The target is gluconate 2-dehydrogenase subunit 3 from Arhodomonas aquaeolei.

Target sequence: MGLSRRELLVGLAWVALPLPMARVRAASPDIRRTLGAYVDTLLPADDFTPGASDLGVHEEVLAGHLGQGMPEALLRKGCRWLDHQAGGDFSRLTDGQRHRVVAWMAQANGSRGPRVFYDYVRRRAVTLYYAHPESWAGSPLTHTPQPRGYIDELMALEHGDV

Starting minibinder: SDEEKLKPFPGDTPEEAIEDKMITLQGELSDDLADLVEKEAEERIAKGESEEEAFSNAVESKRVKRLIKKYQPQFYKLYKQLKELRKKKQ

This is the structural model for those sequences.
């Protein structure tokens, strides 16, 4: 688990190269649904932790959480593309089918739109997901004996109002 | 290839192309920072700093500041181009 340090460095890149604020239009139900299924493919529920959509991570990406702008056009293009792969509704695919589509995006050329969408949403979704205390139930810190105050203090520092 | 079986990703407008480049630069800096900070911290640990000190000092290092300054001119050039395109649509 090195994700918290890497997440901080991702945040540093966002602060150093701030995306311009896009005006957030009310997202259509199709975009919310599809993005929810997408973040759940990246960060699925397991025995210990909820899926990313259960924590509202897709809504936070749409809202431009963490002070980053949301490139509305990129999210619309990506969600529309995902739906097209599914014949209309990406959220209706099985878990395995969604995984295969997303794996293809992850392997696409880094300067291409599918890869840009994958990287953008993944970076935001991972950071947002692990900002929620519910996600810590599966971390090594919660699986080892340790003082409760230490974990509470760490989570307060990591999940402050930035 | 598997790409031939998938529907094409929608084409980009000039604004979207600039936005995609800006997002790409941000991601590249993120990846380069991770590599640089890891390397800098390893060097500091070898010199006797604790793991926490090494990471914190690496993030604040001159090498990290130089890396950020390498990306910023190109990024802000794109930012200005995007603002000009958005003005023309008003």
């Amino acid at each position: 688990m090195g994700l918290s340090r890497r997440e901080l460095l991702v945040g540093l890149a966002w602060v150093a190269l701030p995306l311009p604020m896009a005006r957030v239009r009310a997202a259509s139900p199709d975009i919310r649904r599809t993005l929810g299924a997408y973040v759940d493919t990246l960060l699925p529920a397991d025995d210990f932790t909820p899926g990313a959509s259960d924590l509202g991570v897709h809504e936070e990406v749409l809202a431009g959480h963490l002070g980053q702008g949301m490139p509305e056009a990129l999210l619309r293009k990506g969600c529309r593309w995902l739906d097209h792969q599914a014949g209309g509704d990406f959220s209706r695919l099985t878990d395995g089918q969604r995984h295969r589509v997303v794996a293809w995006m992850a392997q696409a050329n880094g300067s291409r739109g599918p890869r840009v969408f994958y990287d953008y949403v993944r970076r935001r979704a991972v950071t947002l997901y692990y900002a929620h205390p519910e996600s810590w139930a599966g971390s090594p810190l919660t699986h080892t004996p340790q003082p409760r105050g230490y974990i509470d203090e760490l989570m307060a520092l990591e999940h402050g109002d930035v | 290839s598997d790409e031939e079986k998938l529907k094409p990703f929608p084409g980009d407008t000039p604004e979207e192309a600039i936005e995609d480049k800006m997002i790409t630069l941000q991601g590249e800096l993120s990846d380069d920072l991770a590599d640089l900070v890891e390397k800098e911290a390893e060097e500091r640990i070898a010199k006797g700093e604790s793991e926490e000190e090494a990471f914190s000092n690496a993030v604040e290092s001159k090498r990290v500041k130089r890396l950020i300054k390498k990306y910023q001119p190109q990024f802000y050039k794109l930012y200005k181009q995007l603002k000009e395109l958005r003005k023309k649509k008003q």

All structures and binding outcomes described here were predicted by computation, and none was measured in an assay.

The first step, I23→N, replaced a binder isoleucine in helix 2 that lay against the target's L19, P71, L74, V116 and Y120. The substitution was predicted to impair binding. The binder shifted, and N23 made a backbone hydrogen bond with target R112. A polar amide probably suited the hydrophobic patch poorly.

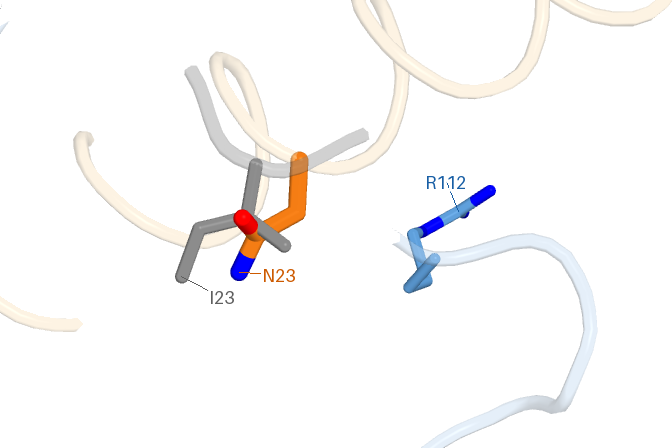
I23→N near target R112, with the old binder laid onto the new pose and the old side chain gray, the new one orange and target residues blue. These views use one predicted model apiece and draw its polar contacts as dashes; the text follows the consensus of the predictions, so the two can differ.

G11→A changed a loop glycine that had no steady contact with the target. It was predicted to impair binding severely, and the binder could no longer be placed reliably. Contacts did not explain this, though the loop may need a backbone shape that only glycine adopts easily.

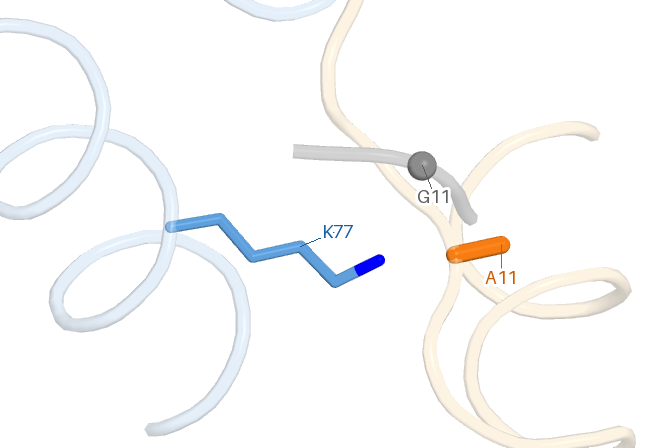
G11→A, with target K77.

In helix 4, Q72→L replaced a glutamine that hydrogen-bonded to the backbone of target A16. Predicted binding was greatly impaired, with no trustworthy arrangement of the complex. Leucine's side chain cannot form that bond, which may have helped position the helix.

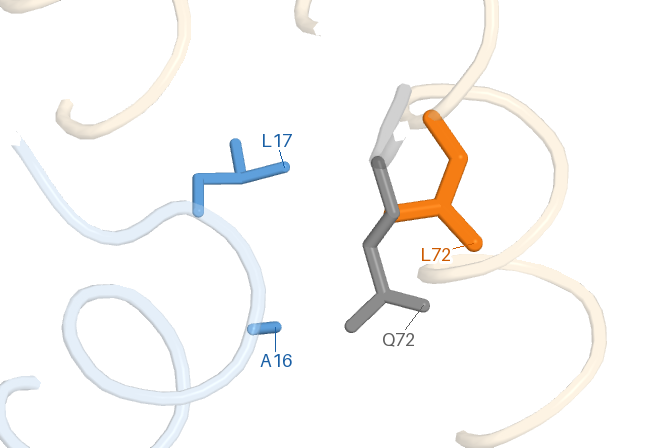
Q72→L beside target A16 and L17.

The next step combined K7→N, F9→L and L33→F. In the binder's loop, K7 had touched target W81, H84 and Q85, and F9 had nestled among target K77, G78, W81, G113 and P114. In helix 2, L33 had met target L12 and A13. Together the substitutions were predicted to impair binding sharply. No dependable pose emerged. Losing the F9 ring was a plausible cause, but its effect was not isolated.

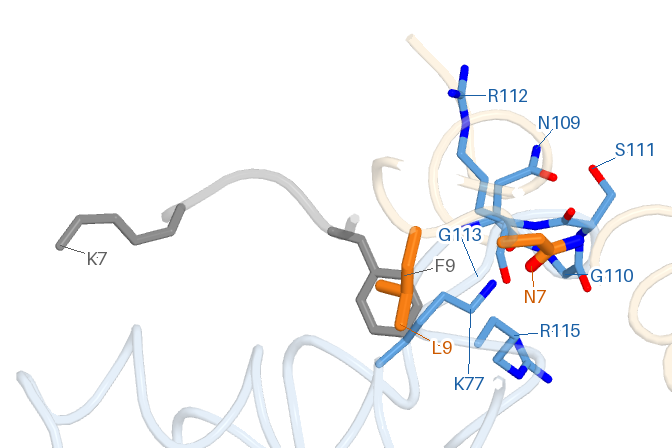
F9→L and K7→N laid onto the earlier pose, with target K77, N109 to G113, and R115.

P10→T, E60→K and K83→E came together. The loop proline had rested on target W81, while E60 in helix 3 and K83 in helix 4 had no steady partners. This set was predicted to improve binding and became the best design so far. In a shifted pose, T10 grazed target K77 and K60 reached target E153. Binder E16 and E19 gained salt bridges to target R80 and R76, respectively, while binder D12 lost its bridge to K77. Better charge pairing may have helped, though no single substitution could be credited.

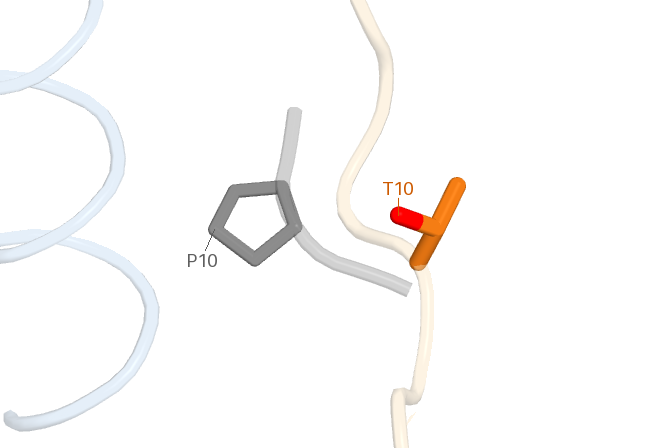
P10→T, with the old binder laid onto the new pose and no target residue close enough to draw.

On that new background, S30→T altered a helix 2 serine touching target V10. The prediction was greatly improved binding, and this became the best design so far. T30 still touched V10, while binder F55 and I68 gained contacts with target L8 and L12, respectively. Binder D35 and E38 lost salt bridges to target R6. Threonine's extra methyl group may have seated the binder more snugly along this hydrophobic target helix.

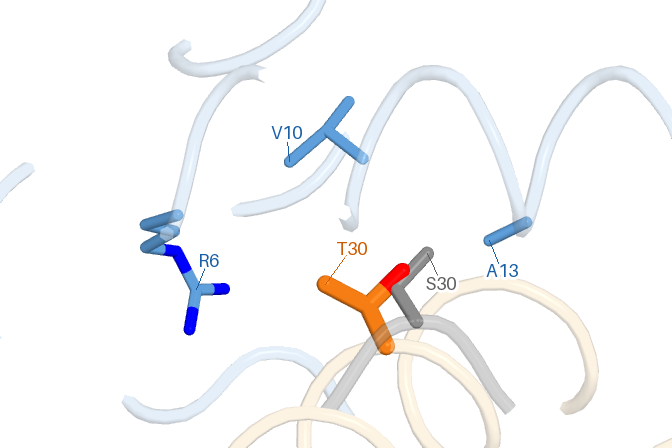
S30→T among target R6, V10 and A13.

With T30 carried forward, helix 2 received E19→A, L25→D and A34→T. E19 had paired with target R76 and touched A73 and K77, whereas L25 had only brushed target L17, and A34 target R6 and L9. The combination was predicted to impair binding heavily, leaving the binder's placement uncertain. The lost salt bridge or the new charge near a leucine could have contributed.

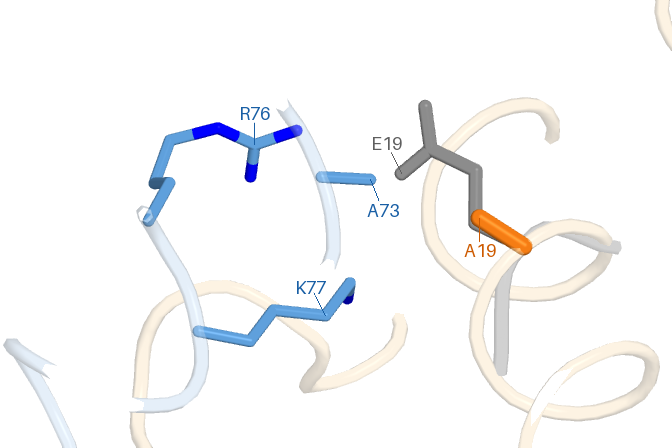
E19→A laid onto the earlier pose, with target A73, R76 and K77.

I23→Y, T24→E and D31→G also fell in helix 2. I23 had contacted target L19, L74 and V116, and T24 had skimmed target S111. D31 had formed a salt bridge with target R6 and met N109 and G110. Modelled binding was badly impaired. The binder moved, with Y23 hydrogen-bonding to target W81 and lying against R112 and P114, while E24 and G31 had no steady partners. Tyrosine, like asparagine, may have fitted the isoleucine's site poorly, although the other substitutions could share the blame.

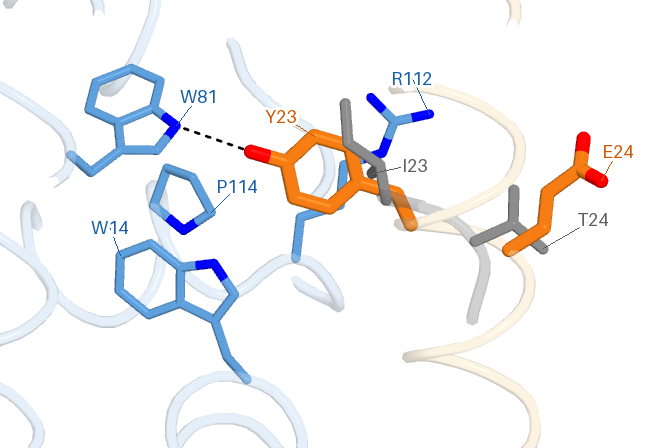
I23→Y and T24→E, with the old binder laid onto the new pose, near target W14, W81, R112 and P114.

In helix 1, L6→W enlarged a leucine that touched target W104 and A108 and made a backbone hydrogen bond to R112. Predicted binding was essentially unchanged, so leucine stayed. W6 kept the W104 contact and the hydrogen bond but not the A108 contact, suggesting that the larger ring added little useful packing.

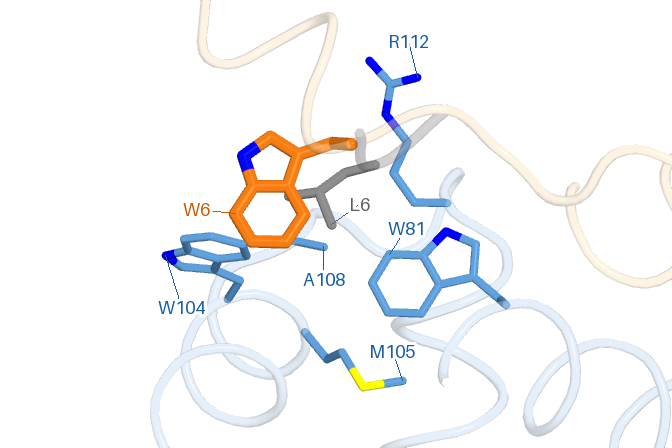
L6→W with target W81, W104, M105, A108 and R112.

E19→K reversed the charge of the helix 2 glutamate that paired with target R76 and lay against A73 and K77. This alone was predicted to impair binding strongly. K19 found no steady partner, the binder shifted, and its F9 lost contact with target K77, G78 and G113. Repulsion from the target's R76 and K77 was a likely cause, on top of the missing salt bridge.

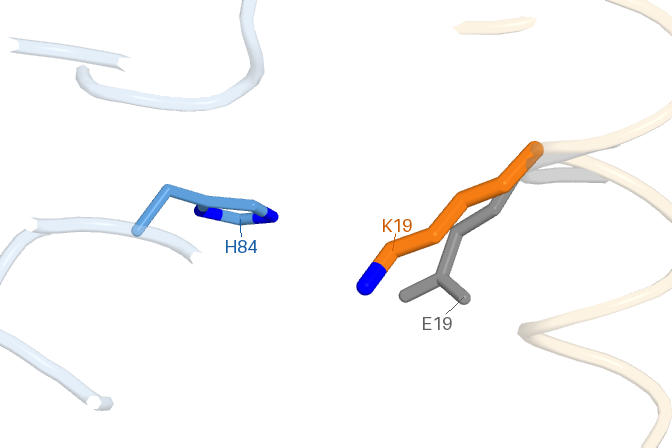
E19→K, with the old binder laid onto the new pose, near target H84.

Another step joined E28→G and L33→F in helix 2 with I68→F in helix 4. E28 had touched target S111, L33 target L12 and A13, and I68 target L12 and A16. A large impairment of binding was predicted. G28 scarcely reached S111, F33 added target L9, and F68 retained only A16. The two rings may have crowded a surface better matched by smaller side chains, or glycine may have weakened the helix.

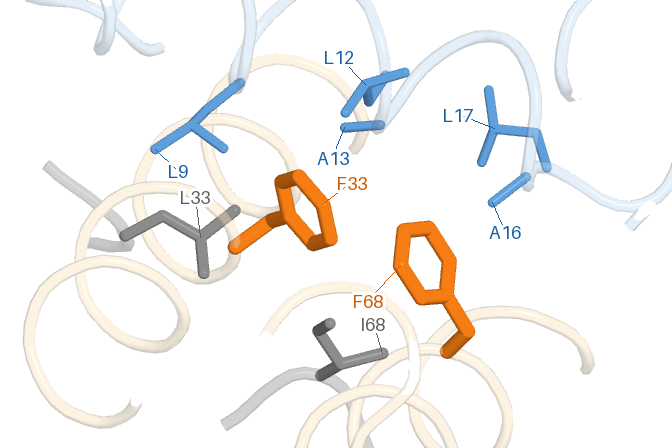
L33→F and I68→F along target L9, L12, A13, A16 and L17.

L6→Y, K7→Q and F9→T changed helix 1 and the following loop. L6 had met target W104, A108 and R112, K7 had grazed target R112 and P114, and F9 had occupied its site beside target W81. These substitutions were predicted to impair binding severely. In the altered pose, Y6 had no steady contact, and Q7 and T9 only brushed target Q85. This again suggested a role for the F9 ring without isolating it.

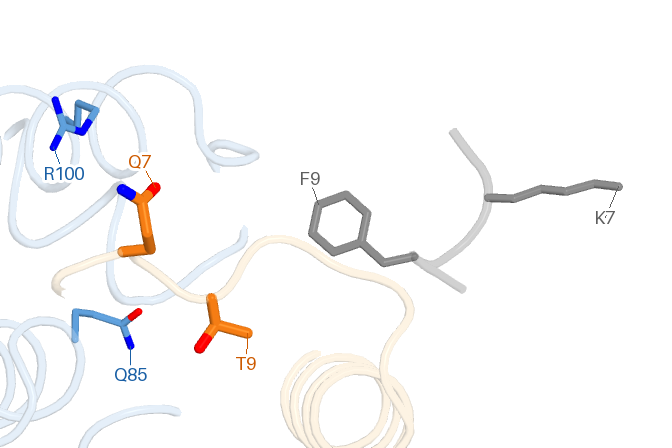
F9→T and K7→Q, with the old binder laid onto the new pose, near target Q85 and R100.

F75→A removed a helix 4 ring that covered target L17, P18 and L19. It was predicted to impair binding. A75 made only a glancing contact with L17, probably because a methyl group is too short to span this hydrophobic loop.

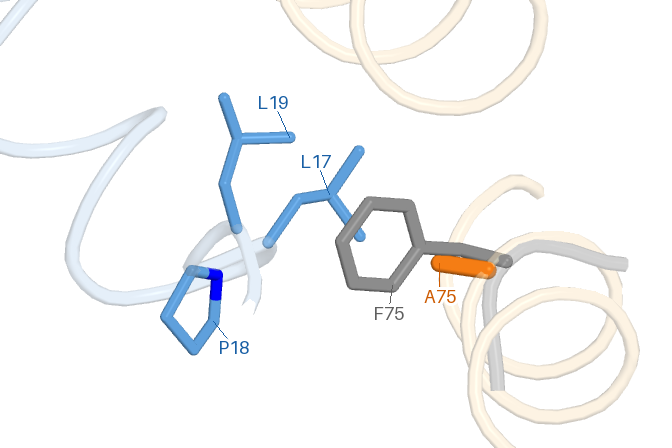
F75→A beside target L17, P18 and L19.

In helix 3, F55→Y added a hydroxyl to a ring lying against target R5, L8 and L9. Computed binding was greatly impaired. Y55 kept R5 and reached target Y150 but left both leucines. The cost of burying a polar hydroxyl may have drawn the ring away from them.

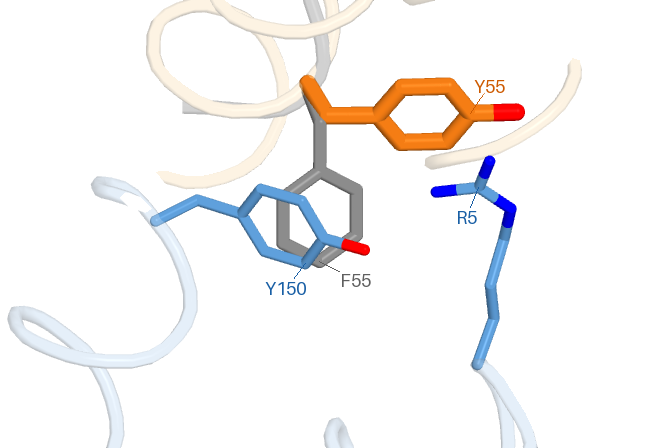
F55→Y, with the old binder laid onto the new pose, near target R5 and Y150.

L29→F in helix 2 was combined with F75→L and Y76→L in helix 4. L29 had touched target A13 and L17, and F75 target L17 to L19. Y76 had rested on target P18 and hydrogen-bonded to the A16 backbone. The set was predicted to impair binding sharply. F29 added target A16, but L75 lost P18 and L76 had no steady contact. A looser hold on the target loop may have outweighed any gain at F29.

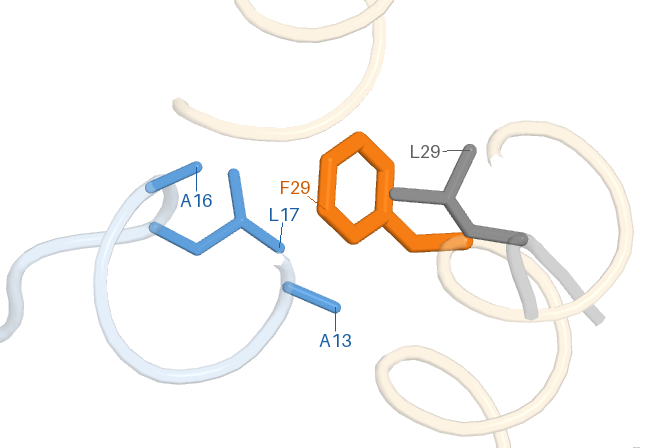
L29→F with target A13, A16 and L17.

V37→A trimmed a helix 2 valine that touched target L9. The prediction was heavily impaired binding. A37 still met L9, but farther away binder M22 and I23 lost target P20 and L19, respectively, and binder Q26 lost its hydrogen bond to target W14. The local contact did not explain the result, though valine's bulk may have kept the helix aligned.

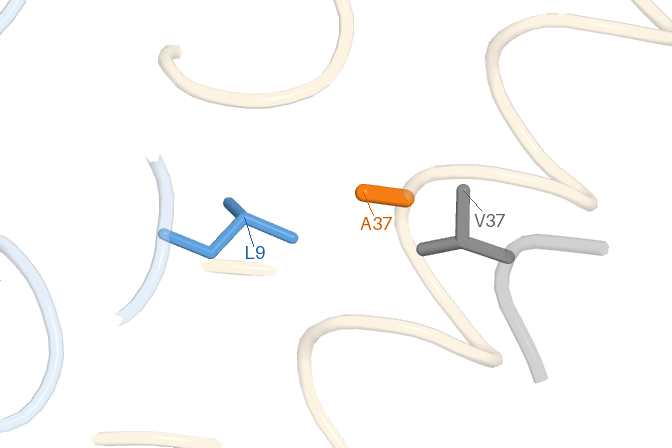
V37→A beside target L9.

The best design overall carried P10→T, S30→T, E60→K and K83→E, which together were predicted to improve binding greatly over the start, with a confidently modelled interface.

Final sequence: SDEEKLKPFTGDTPEEAIEDKMITLQGELTDDLADLVEKEAEERIAKGESEEEAFSNAVKSKRVKRLIKKYQPQFYKLYKQLEELRKKKQ

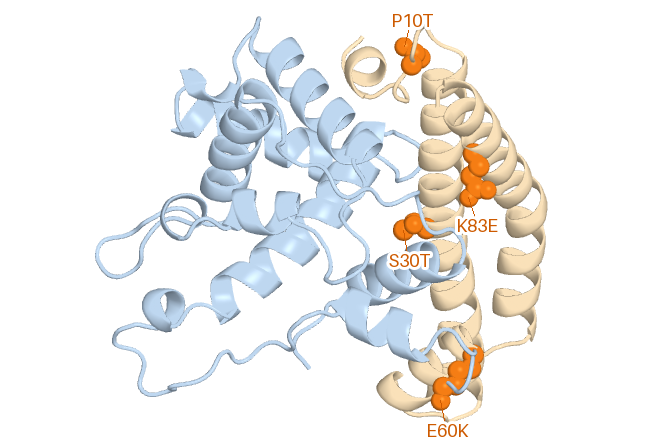
The whole final complex, with the target pale blue, the binder pale orange and side chains that differ from the start as orange spheres.

The predictions favored a closely fitted, largely hydrophobic binder face along the target's R5 to A16 helix. Threonine was preferred to serine at binder position 30, valine to alanine at 37, and phenylalanine to tyrosine at 55, with L29, L33 and I68 completing the surface. Around the target's L17 to P20 loop, they favored the binder's aliphatic I23 and aromatic F75, supported by hydrogen bonds from Q26, Q72 and Y76. Opposite target R76 and K77, they favored an acidic residue at binder position 19. The binder's loop did best with G11 retained and, on less direct evidence, with F9 beside target W81, while T10, K60 and E83 were supported only as a group. The predictions argued against a positive charge at 19, polar groups at 23 or 55, smaller side chains at 37 or 75, and assuming that a larger ring will pack better.